# Designing a minibinder for L-2,4-diaminobutyric acid acetyltransferase

The target is L-2,4-diaminobutyric acid acetyltransferase from Pseudonocardia.

Target sequence: MSALGSIEPETGSGARTTTSVPTTADGVALWKIATASRALDVNSRYAYVLWCRDFAATSIVARLDDRVVGFVTGYLRPERPDTLFVWQVAVDEAARGRRAAATMLDDLVARVGVPYLETTVTDDNAASLAMFSGLAERTGAPMERTALFGPAELGAEHDPEFLYRIGPMHLNDRR

Starting binder: ELTPEERARLRARQREYYATYAGAFNRLLEHSNLSPSQRARFERHARASLPRMAEFGLGLDDRGRLVPR

Structure prediction before any mutation:
Amino acid sequence: MSALGSIEPETGSGARTTTSVPTTADGVALWKIATASRALDVNSRYAYVLWCRDFAATSIVARLDDRVVGFVTGYLRPERPDTLFVWQVAVDEAARGRRAAATMLDDLVARVGVPYLETTVTDDNAASLAMFSGLAERTGAPMERTALFGPAELGAEHDPEFLYRIGPMHLNDRR
Amino acid sequence: ELTPEERARLRARQREYYATYAGAFNRLLEHSNLSPSQRARFERHARASLPRMAEFGLGLDDRGRLVPR
């Protein structure tokens, strides 16, 4: 033990955030987090189990003391497989203020290893925009915004949907 | 410029991915209660990839599913 290495005994250890590839056993937990968020288009429980099976390699979960407290679901765009498309991101209330989303995104892009990430965000979702802007900054990548659907396609009353593309991310700049 | 072996490995990875993507796409369309915008997003990416998927024997049927040709 180093002279400075022991941290602990007075404060006790805090919960640790870890990340991992999801398995089908995580699917119901993802569904519960998505339902509690109230900000997502929630799919069936089956869909989250299936996502954890078929898109596990492009998805990630965060855990506090073995409890799933967040997720990112994604897939590689089939016509542009250098691009990870992020489908949903959600973090349970218990993990707020612990940088769980940033940790998941950083670990996910490092593991998948493709140079581009895309997602869709409406203009009024400042939290999502901050999250993805942070990723672009940390990876040294520009972030570009394009209109995906606007009032002409969705009707005048509907908010436009924007595609955000981050890349190229600096993932291969070491030995 | 890719060697023949490198090109073969790339095509094998692409084939595996398209098979996985097509199976997941079809099952999610049938069993997941996707919202209209979620469905449009999946369909947009699938449709954009049809020329490449056709090189691997996949196309859309009349119900919008990705199937062998």
């Amino acid at each position: 033990m180093s002279a400075l290495g022991s941290i602990e005994p007075e404060t006790g250890s805090g919960a640790r955030t870890t990340t991992s590839v999801p398995t089908t056993a995580d699917g119901v937990a993802l569904w519960k987090i998505a339902t509690a968020s109230r900000a997502l288009d929630v799919n069936s429980r089956y869909a989250y189990v299936l996502w954890c099976r078929d898109f596990a390699a492009t998805s990630i979960v965060a855990r506090l003391d073995d409890r799933v407290v967040g997720f990112v679901t994604g897939y590689l765009r089939p016509e542009r497989p250098d691009t990870l498309f992020v489908w949903q991101v959600a973090v349970d209330e218990a993990a707020r203020g612990r940088r769980a989303a940033a940790t998941m995104l950083d670990d996910l892009v490092a593991r998948v290893g493709v140079p581009y990430l895309e997602t869709t965000v409406t203009d009024d979702n400042a939290a999502s925009l901050a999250m993805f802007s942070g990723l672009a900054e940390r990876t040294g990548a520009p972030m570009e915004r394009t209109a995906l659907f606007g009032p002409a396609e969705l009707g005048a009353e509907h908010d436009p949907e924007f595609l955000y593309r981050i890349g190229p991310m600096h993932l291969n700049d070491r030995r | 410029e890719l060697t023949p072996e490198e090109r073969a490995r790339l095509r094998a990875r692409q084939r595996e991915y398209y098979a996985t993507y097509a199976g997941a796409f079809n099952r999610l369309l049938e069993h997941s209660n996707l919202s209209p915008s979620q469905r449009a997003r999946f369909e947009r990416h699938a449709r954009a990839s049809l020329p490449r998927m056709a090189e691997f024997g996949l196309g859309l049927d009349d119900r919008g599913r990705l199937v062998p040709r």

All structures and binding effects described here are computed predictions, not measurements.

## Helix 1 and the start of helix 2

The first mutant combines Tyr17Phe, Leu28Ile, His31Gln and Gln38Glu. Its predicted engagement with the target fades sharply relative to the starting binder. Originally, Tyr17, His31 and Gln38 all hydrogen-bond to the target, and Leu28 rests on the target's Ala47, Leu50 and Trp51. The mutant cannot be placed reliably, so no single replacement can be blamed.

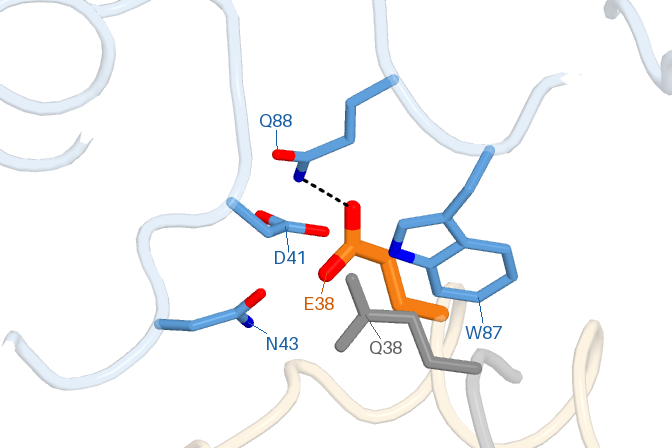
Gln38Glu near the target's Asp41, Asn43 and Trp87, with the old side chain gray, the new one orange and target residues blue. These views use one predicted model apiece and draw its polar contacts as dashes; the text counts only contacts that most of the models share.

Taken alone, Tyr17Phe has a predicted effect that is easily summed up: much worse. Removing the hydroxyl ends a hydrogen bond to the backbone of the target's Leu76, and the ring now only grazes that residue and Pro78. The binder's Thr20 and Tyr21 also lose some packing, suggesting that helix 1 sits less snugly in this design.

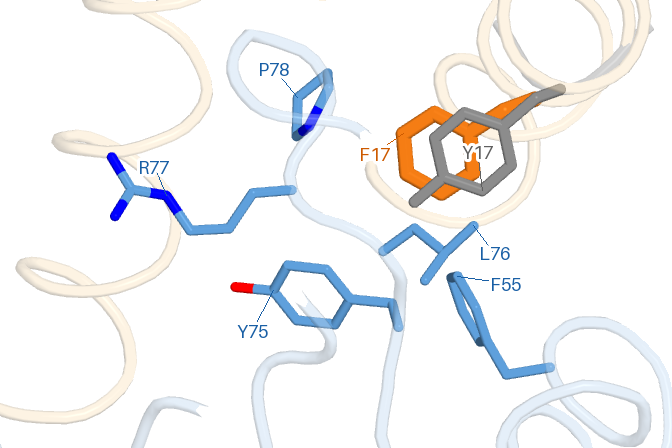
Tyr17Phe beside the target's Leu76 and Pro78.

For Arg27Asn with Ser49Ala, the computed verdict is an improved binder. Arg27, in helix 1, forms a salt bridge with the target's Asp54 but lies near its positive Arg53. Asparagine gives up both attraction and repulsion, while Ala49, in helix 2, keeps serine's packing on the target's Pro78 and Glu79. Relief of repulsion or alanine's preference for helices could contribute. This mutant becomes the current lead.

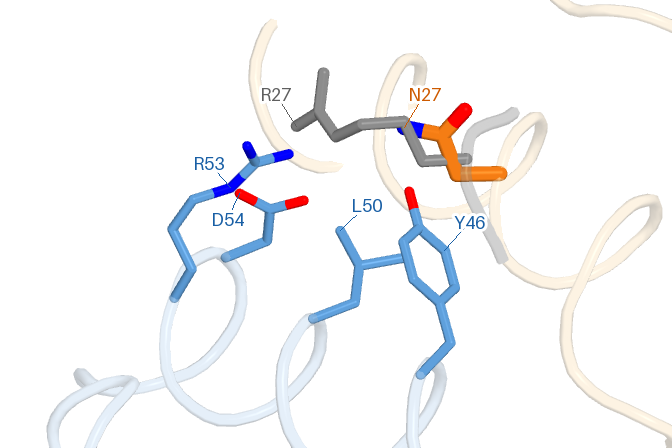
Arg27Asn near the target's Leu50, Arg53 and Asp54.

## The connecting loop and the helices on either side

Ser32Gly pushes predicted binding upward. This loop position gives up packing on the target's Ala47, but keeps its backbone hydrogen bond to the target's Ser44 and adds further bonding there. The binder's Asn33 also settles against that serine. Glycine allows backbone angles that other residues resist, which may let the loop fit more closely. Gly32 joins the current lead.

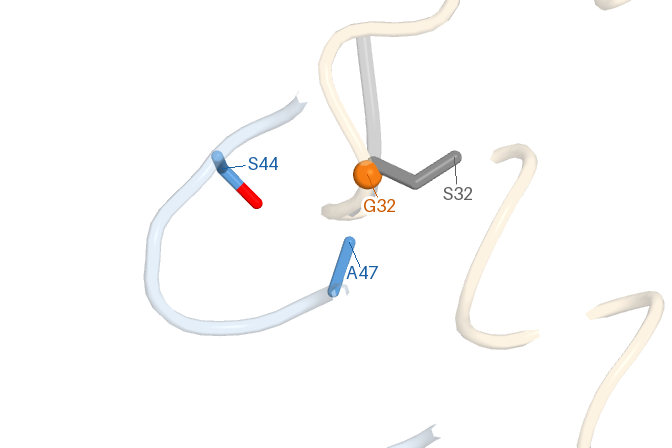
Ser32Gly beside the target's Ser44 and Ala47.

Ala24Arg would seem to leave predicted affinity far lower. Like alanine, arginine lies against the target's Asp54 and Phe55, and it adds a hydrogen bond to the Asp54 backbone. However, the binder's Tyr21 and Asn27 lose packing, and its Asn33 loses a hydrogen bond. Despite new contacts elsewhere, the long side chain may disturb how helix 1 sits.

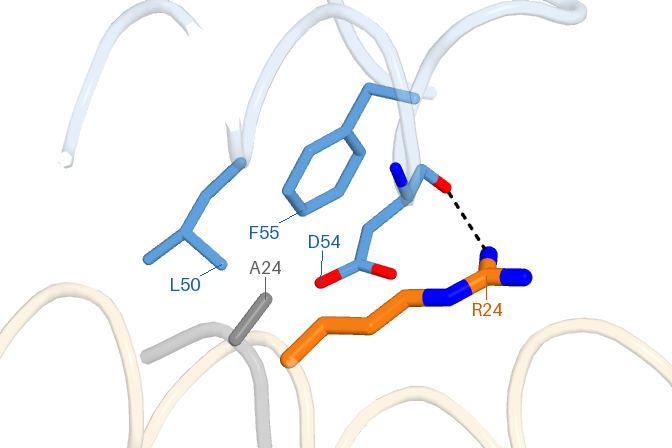
Ala24Arg against the target's Asp54 and Phe55.

The mutant carrying Thr20Glu, Ala24Met, Gln38Lys and Ala49Val is expected to bind far less avidly than the current lead. The modelled complex is too uncertain to show new contacts. Glu20 could bring negative charge near the target's Asp54, Met24 and Val49 enlarge small contact residues, and Lys38 removes a hydrogen-bonding amide. Any of these might matter.

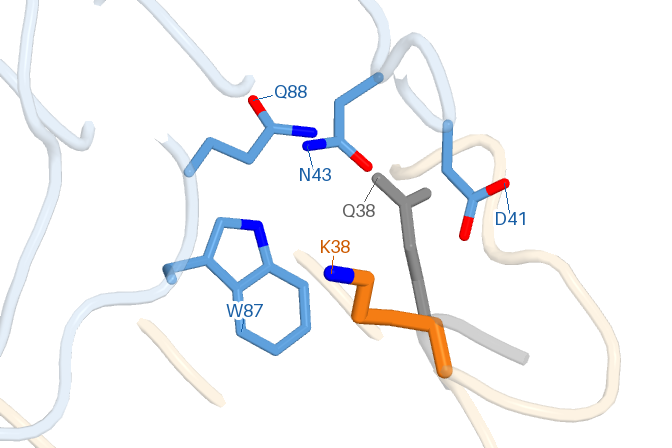
Gln38Lys near the target's Asp41, Asn43 and Trp87.

With Arg44Val and Arg52Leu, predicted engagement remains steady. In helix 2, Val44 touches the target's Phe149 as arginine does, and Leu52 rests on the target's Glu79, which Arg52 only brushes. Neither arginine forms a salt bridge in the current lead, which may explain why their charges seem dispensable. The pair is not carried forward.

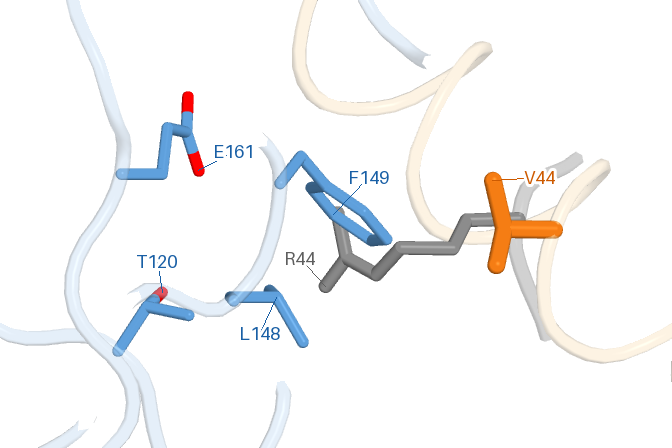
Arg44Val near the target's Leu148 and Phe149.

Tyr18Phe, Ala24Met, Leu28Glu and Arg44Val together are, in short, predicted to be much worse. Phe18 loses tyrosine's hydrogen bond to the backbone of the target's Pro78. Met24 shifts from the target's Asp54 toward Leu50 and Trp51, while Glu28 largely abandons that hydrophobic patch, a poor setting for a carboxylate. Val44 keeps its contact, but the binder's His31 and Gly32 lose hydrogen bonds to the target's Ser44. The individual contributions cannot be separated.

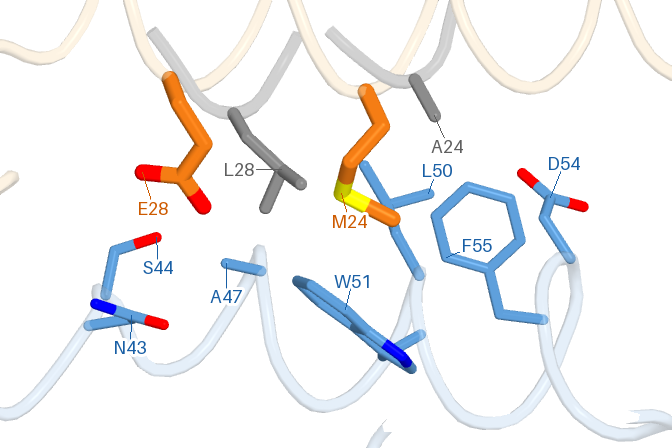
Ala24Met and Leu28Glu near the target's Ala47, Leu50, Trp51 and Phe55.

For Arg15Glu with Tyr17Phe, the computed verdict is an equivalent binder, and the current lead stays. Position 15 has no lasting target contact with either side chain. Phe17 again lacks the hydroxyl's hydrogen bond, but this time stays packed on the target's Leu76 and Pro78. Its cost therefore appears to depend on the surrounding binder sequence.

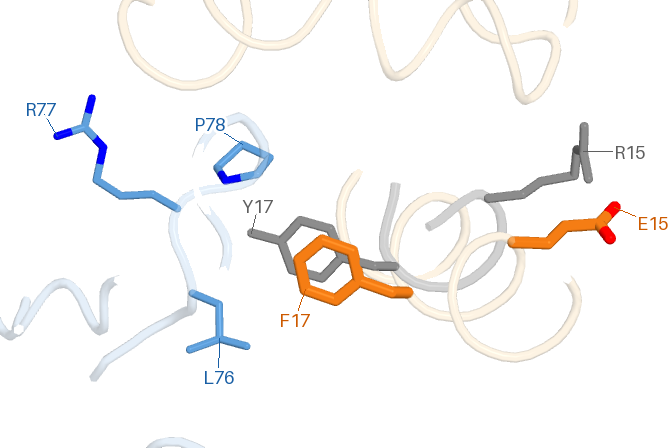
Tyr17Phe and Arg15Glu, shown with the target's Leu76, Arg77 and Pro78.

## Around the target's Asp41, Ser44 and Trp87

Gln38Leu pushes predicted binding downward. Early in helix 2, glutamine hydrogen-bonds to the target's Asn43 and Asp41 backbone while lying against its Trp87. Leucine packs on the target's Trp51 and Trp87 but cannot supply those bonds. Binder residues 31 to 33 also lose backbone hydrogen bonds, and new ones from Ser35 and Ser37 apparently do not compensate.

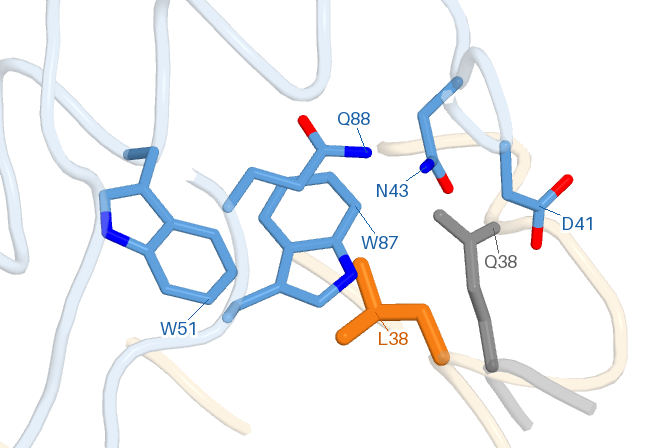
Gln38Leu among the target's Asp41, Asn43, Trp51 and Trp87.

His31Phe seems to leave predicted affinity where it was. At the end of helix 1, either ring packs on the target's Tyr46. The hydrogen bond to the target's Ser44 comes from the binder's backbone, so it survives the replacement. The current lead keeps histidine.

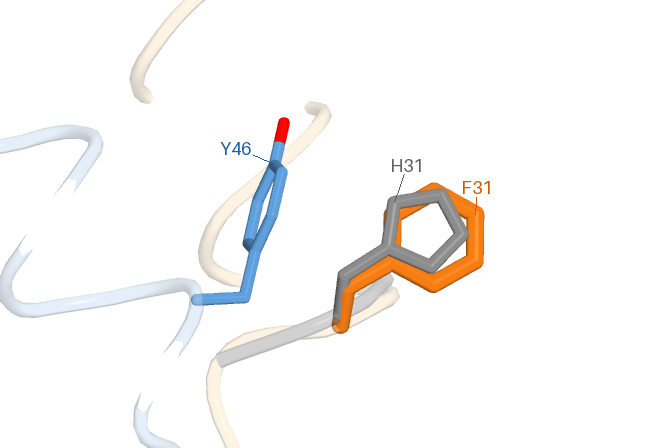
His31Phe against the target's Tyr46.

The Leu34Tyr and Arg41Tyr mutant is expected to bind far less avidly than the current lead. In the loop, Tyr34 packs on the target's Trp87, which leucine hardly reaches. In helix 2, Tyr41 lies against the target's Phe85, Thr120 and Leu148 but forfeits arginine's salt bridge with Glu161. The binder's Gly32 also loses a hydrogen bond. Added aromatic packing may not repay these polar losses.

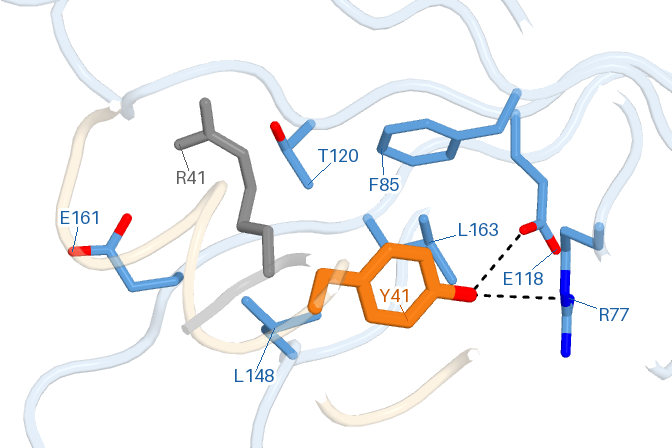
Arg41Tyr near the target's Phe85, Thr120, Leu148 and Glu161.

With Gln38Asp and Arg41Glu, predicted engagement fades sharply. Asp38 hydrogen-bonds to the target's Asn43 and Trp87, but puts negative charge beside its Asp41. Glu41 hydrogen-bonds to the target's Thr120 but loses the salt bridge with Glu161. Adding carboxylates to an already acidic region is a plausible cause, and the binder's loop contacts also rearrange.

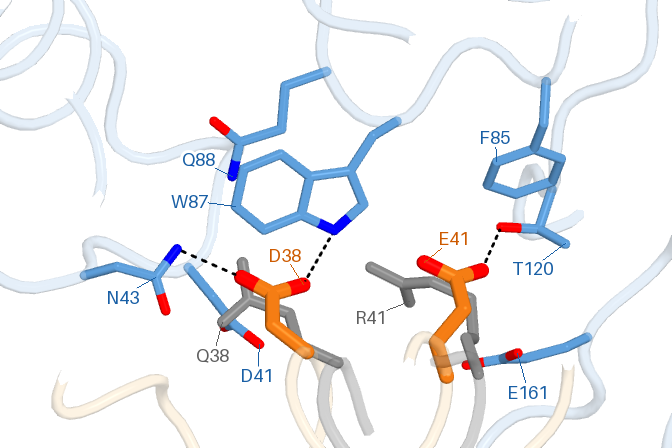
Gln38Asp and Arg41Glu near the target's Asp41, Asn43, Trp87, Thr120 and Glu161.

In a word, the prediction for Leu28Tyr with Leu34Val is worse. Tyr28 keeps leucine's packing on the target's Ala47, Leu50 and Trp51 and adds a hydrogen bond to the Trp51 backbone. Val34, like leucine, makes little contact. The binder's Ala24, Gly32 and Asn33 lose interactions while others gain some, so the contacts offer no clear explanation.

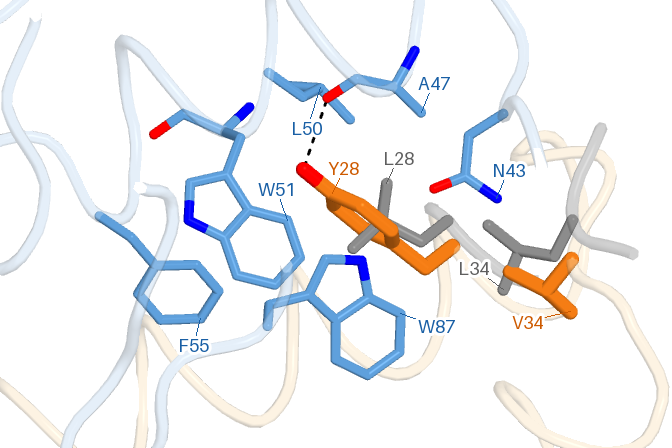
Leu28Tyr and Leu34Val near the target's Asn43, Ala47, Leu50 and Trp51.

For Gln38Met, the computed verdict is an impaired binder. Methionine packs on the target's Asn43, Trp87 and Gln88, but glutamine's hydrogen bonds disappear and the binder's loop rearranges its contacts. As with leucine, filling the space seems insufficient without the amide.

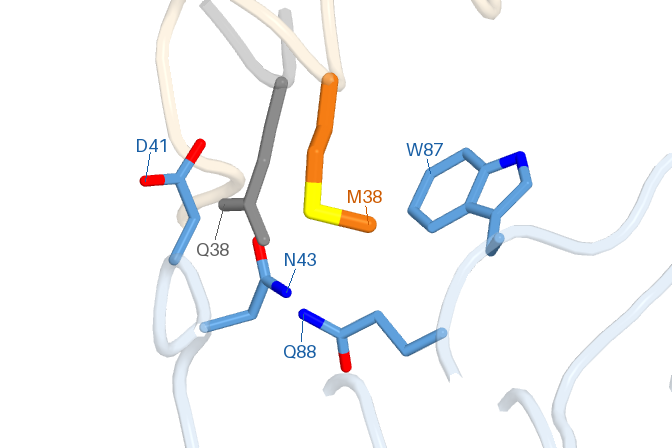
Gln38Met among the target's Asp41, Asn43, Trp87 and Gln88.

## Both helices and the loop

Together, Tyr17Phe, Asn27Lys, Asn33Gly and Ser37Arg push predicted binding upward. Ser37 only skims the target's Asp41, whereas Arg37 reaches its Glu161 and forms a salt bridge. Gly33 preserves the backbone hydrogen bond to the target's Asn43, and Phe17 stays packed on its Leu76 and Pro78. Lys27 keeps asparagine's contacts with the target's Tyr46 and Leu50, although it returns positive charge near Arg53. The new salt bridge is an appealing explanation, but no mutant isolates it. All four replacements are kept.

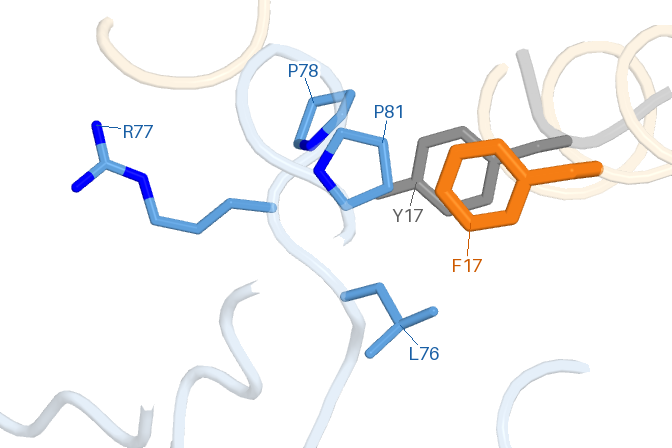
Tyr17Phe beside the target's Leu76 and Pro78.

## The whole interface

This last mutant is the best overall, with a confidently modelled interface and far better predicted binding than the starting binder. It carries Tyr17Phe, Arg27Lys, Ser32Gly, Asn33Gly, Ser37Arg and Ser49Ala.

Final binder: ELTPEERARLRARQREFYATYAGAFNKLLEHGGLSPRQRARFERHARAALPRMAEFGLGLDDRGRLVPR

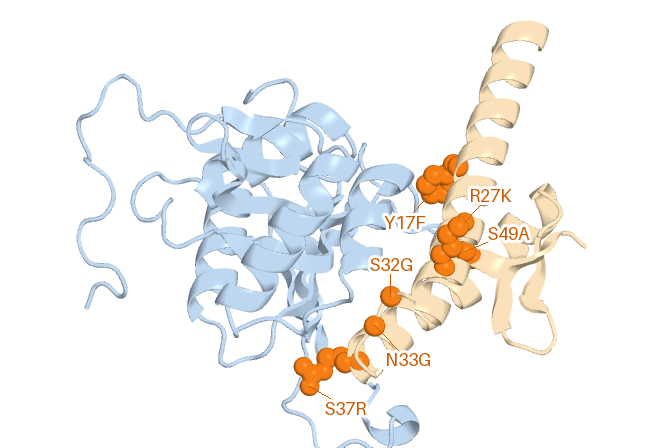
The final complex, with the target pale blue, the binder pale orange and side chains that differ from the start shown as orange spheres.

Along helix 1, the predictions favor aromatic residues at binder positions 17, 18 and 21, gathered around the target's Pro78. Position 17 can do without its hydroxyl in designs where the ring stays packed. Small Ala24 and hydrophobic Leu28 suit the target helix running from Ala47 to Phe55, and position 31 accepts histidine or phenylalanine against the target's Tyr46.

In the loop, the predictions favor glycine at position 32 and accommodate it at 33, with the backbone bonding to the target's Asn43 and Ser44. In helix 2, Gln38 is preferred for its neutral, hydrogen-bonding amide. The best design pairs Arg37 with the target's Glu161, while the binder's Arg41, Phe42 and His45 cover the target's Tyr75, Phe85, Trp87 and Thr120. Ala48 and Ala49 rest against the target's Glu79.

The predictions argue against bulk at binder position 24 and hydrophobic substitutes for Gln38. Less certainly, because these were tested only in combinations, they discourage acids at positions 28, 38 and 41, and tyrosine at 28 or 41. Extra contacts deserve caution when they come at the expense of the loop's backbone hydrogen bonds.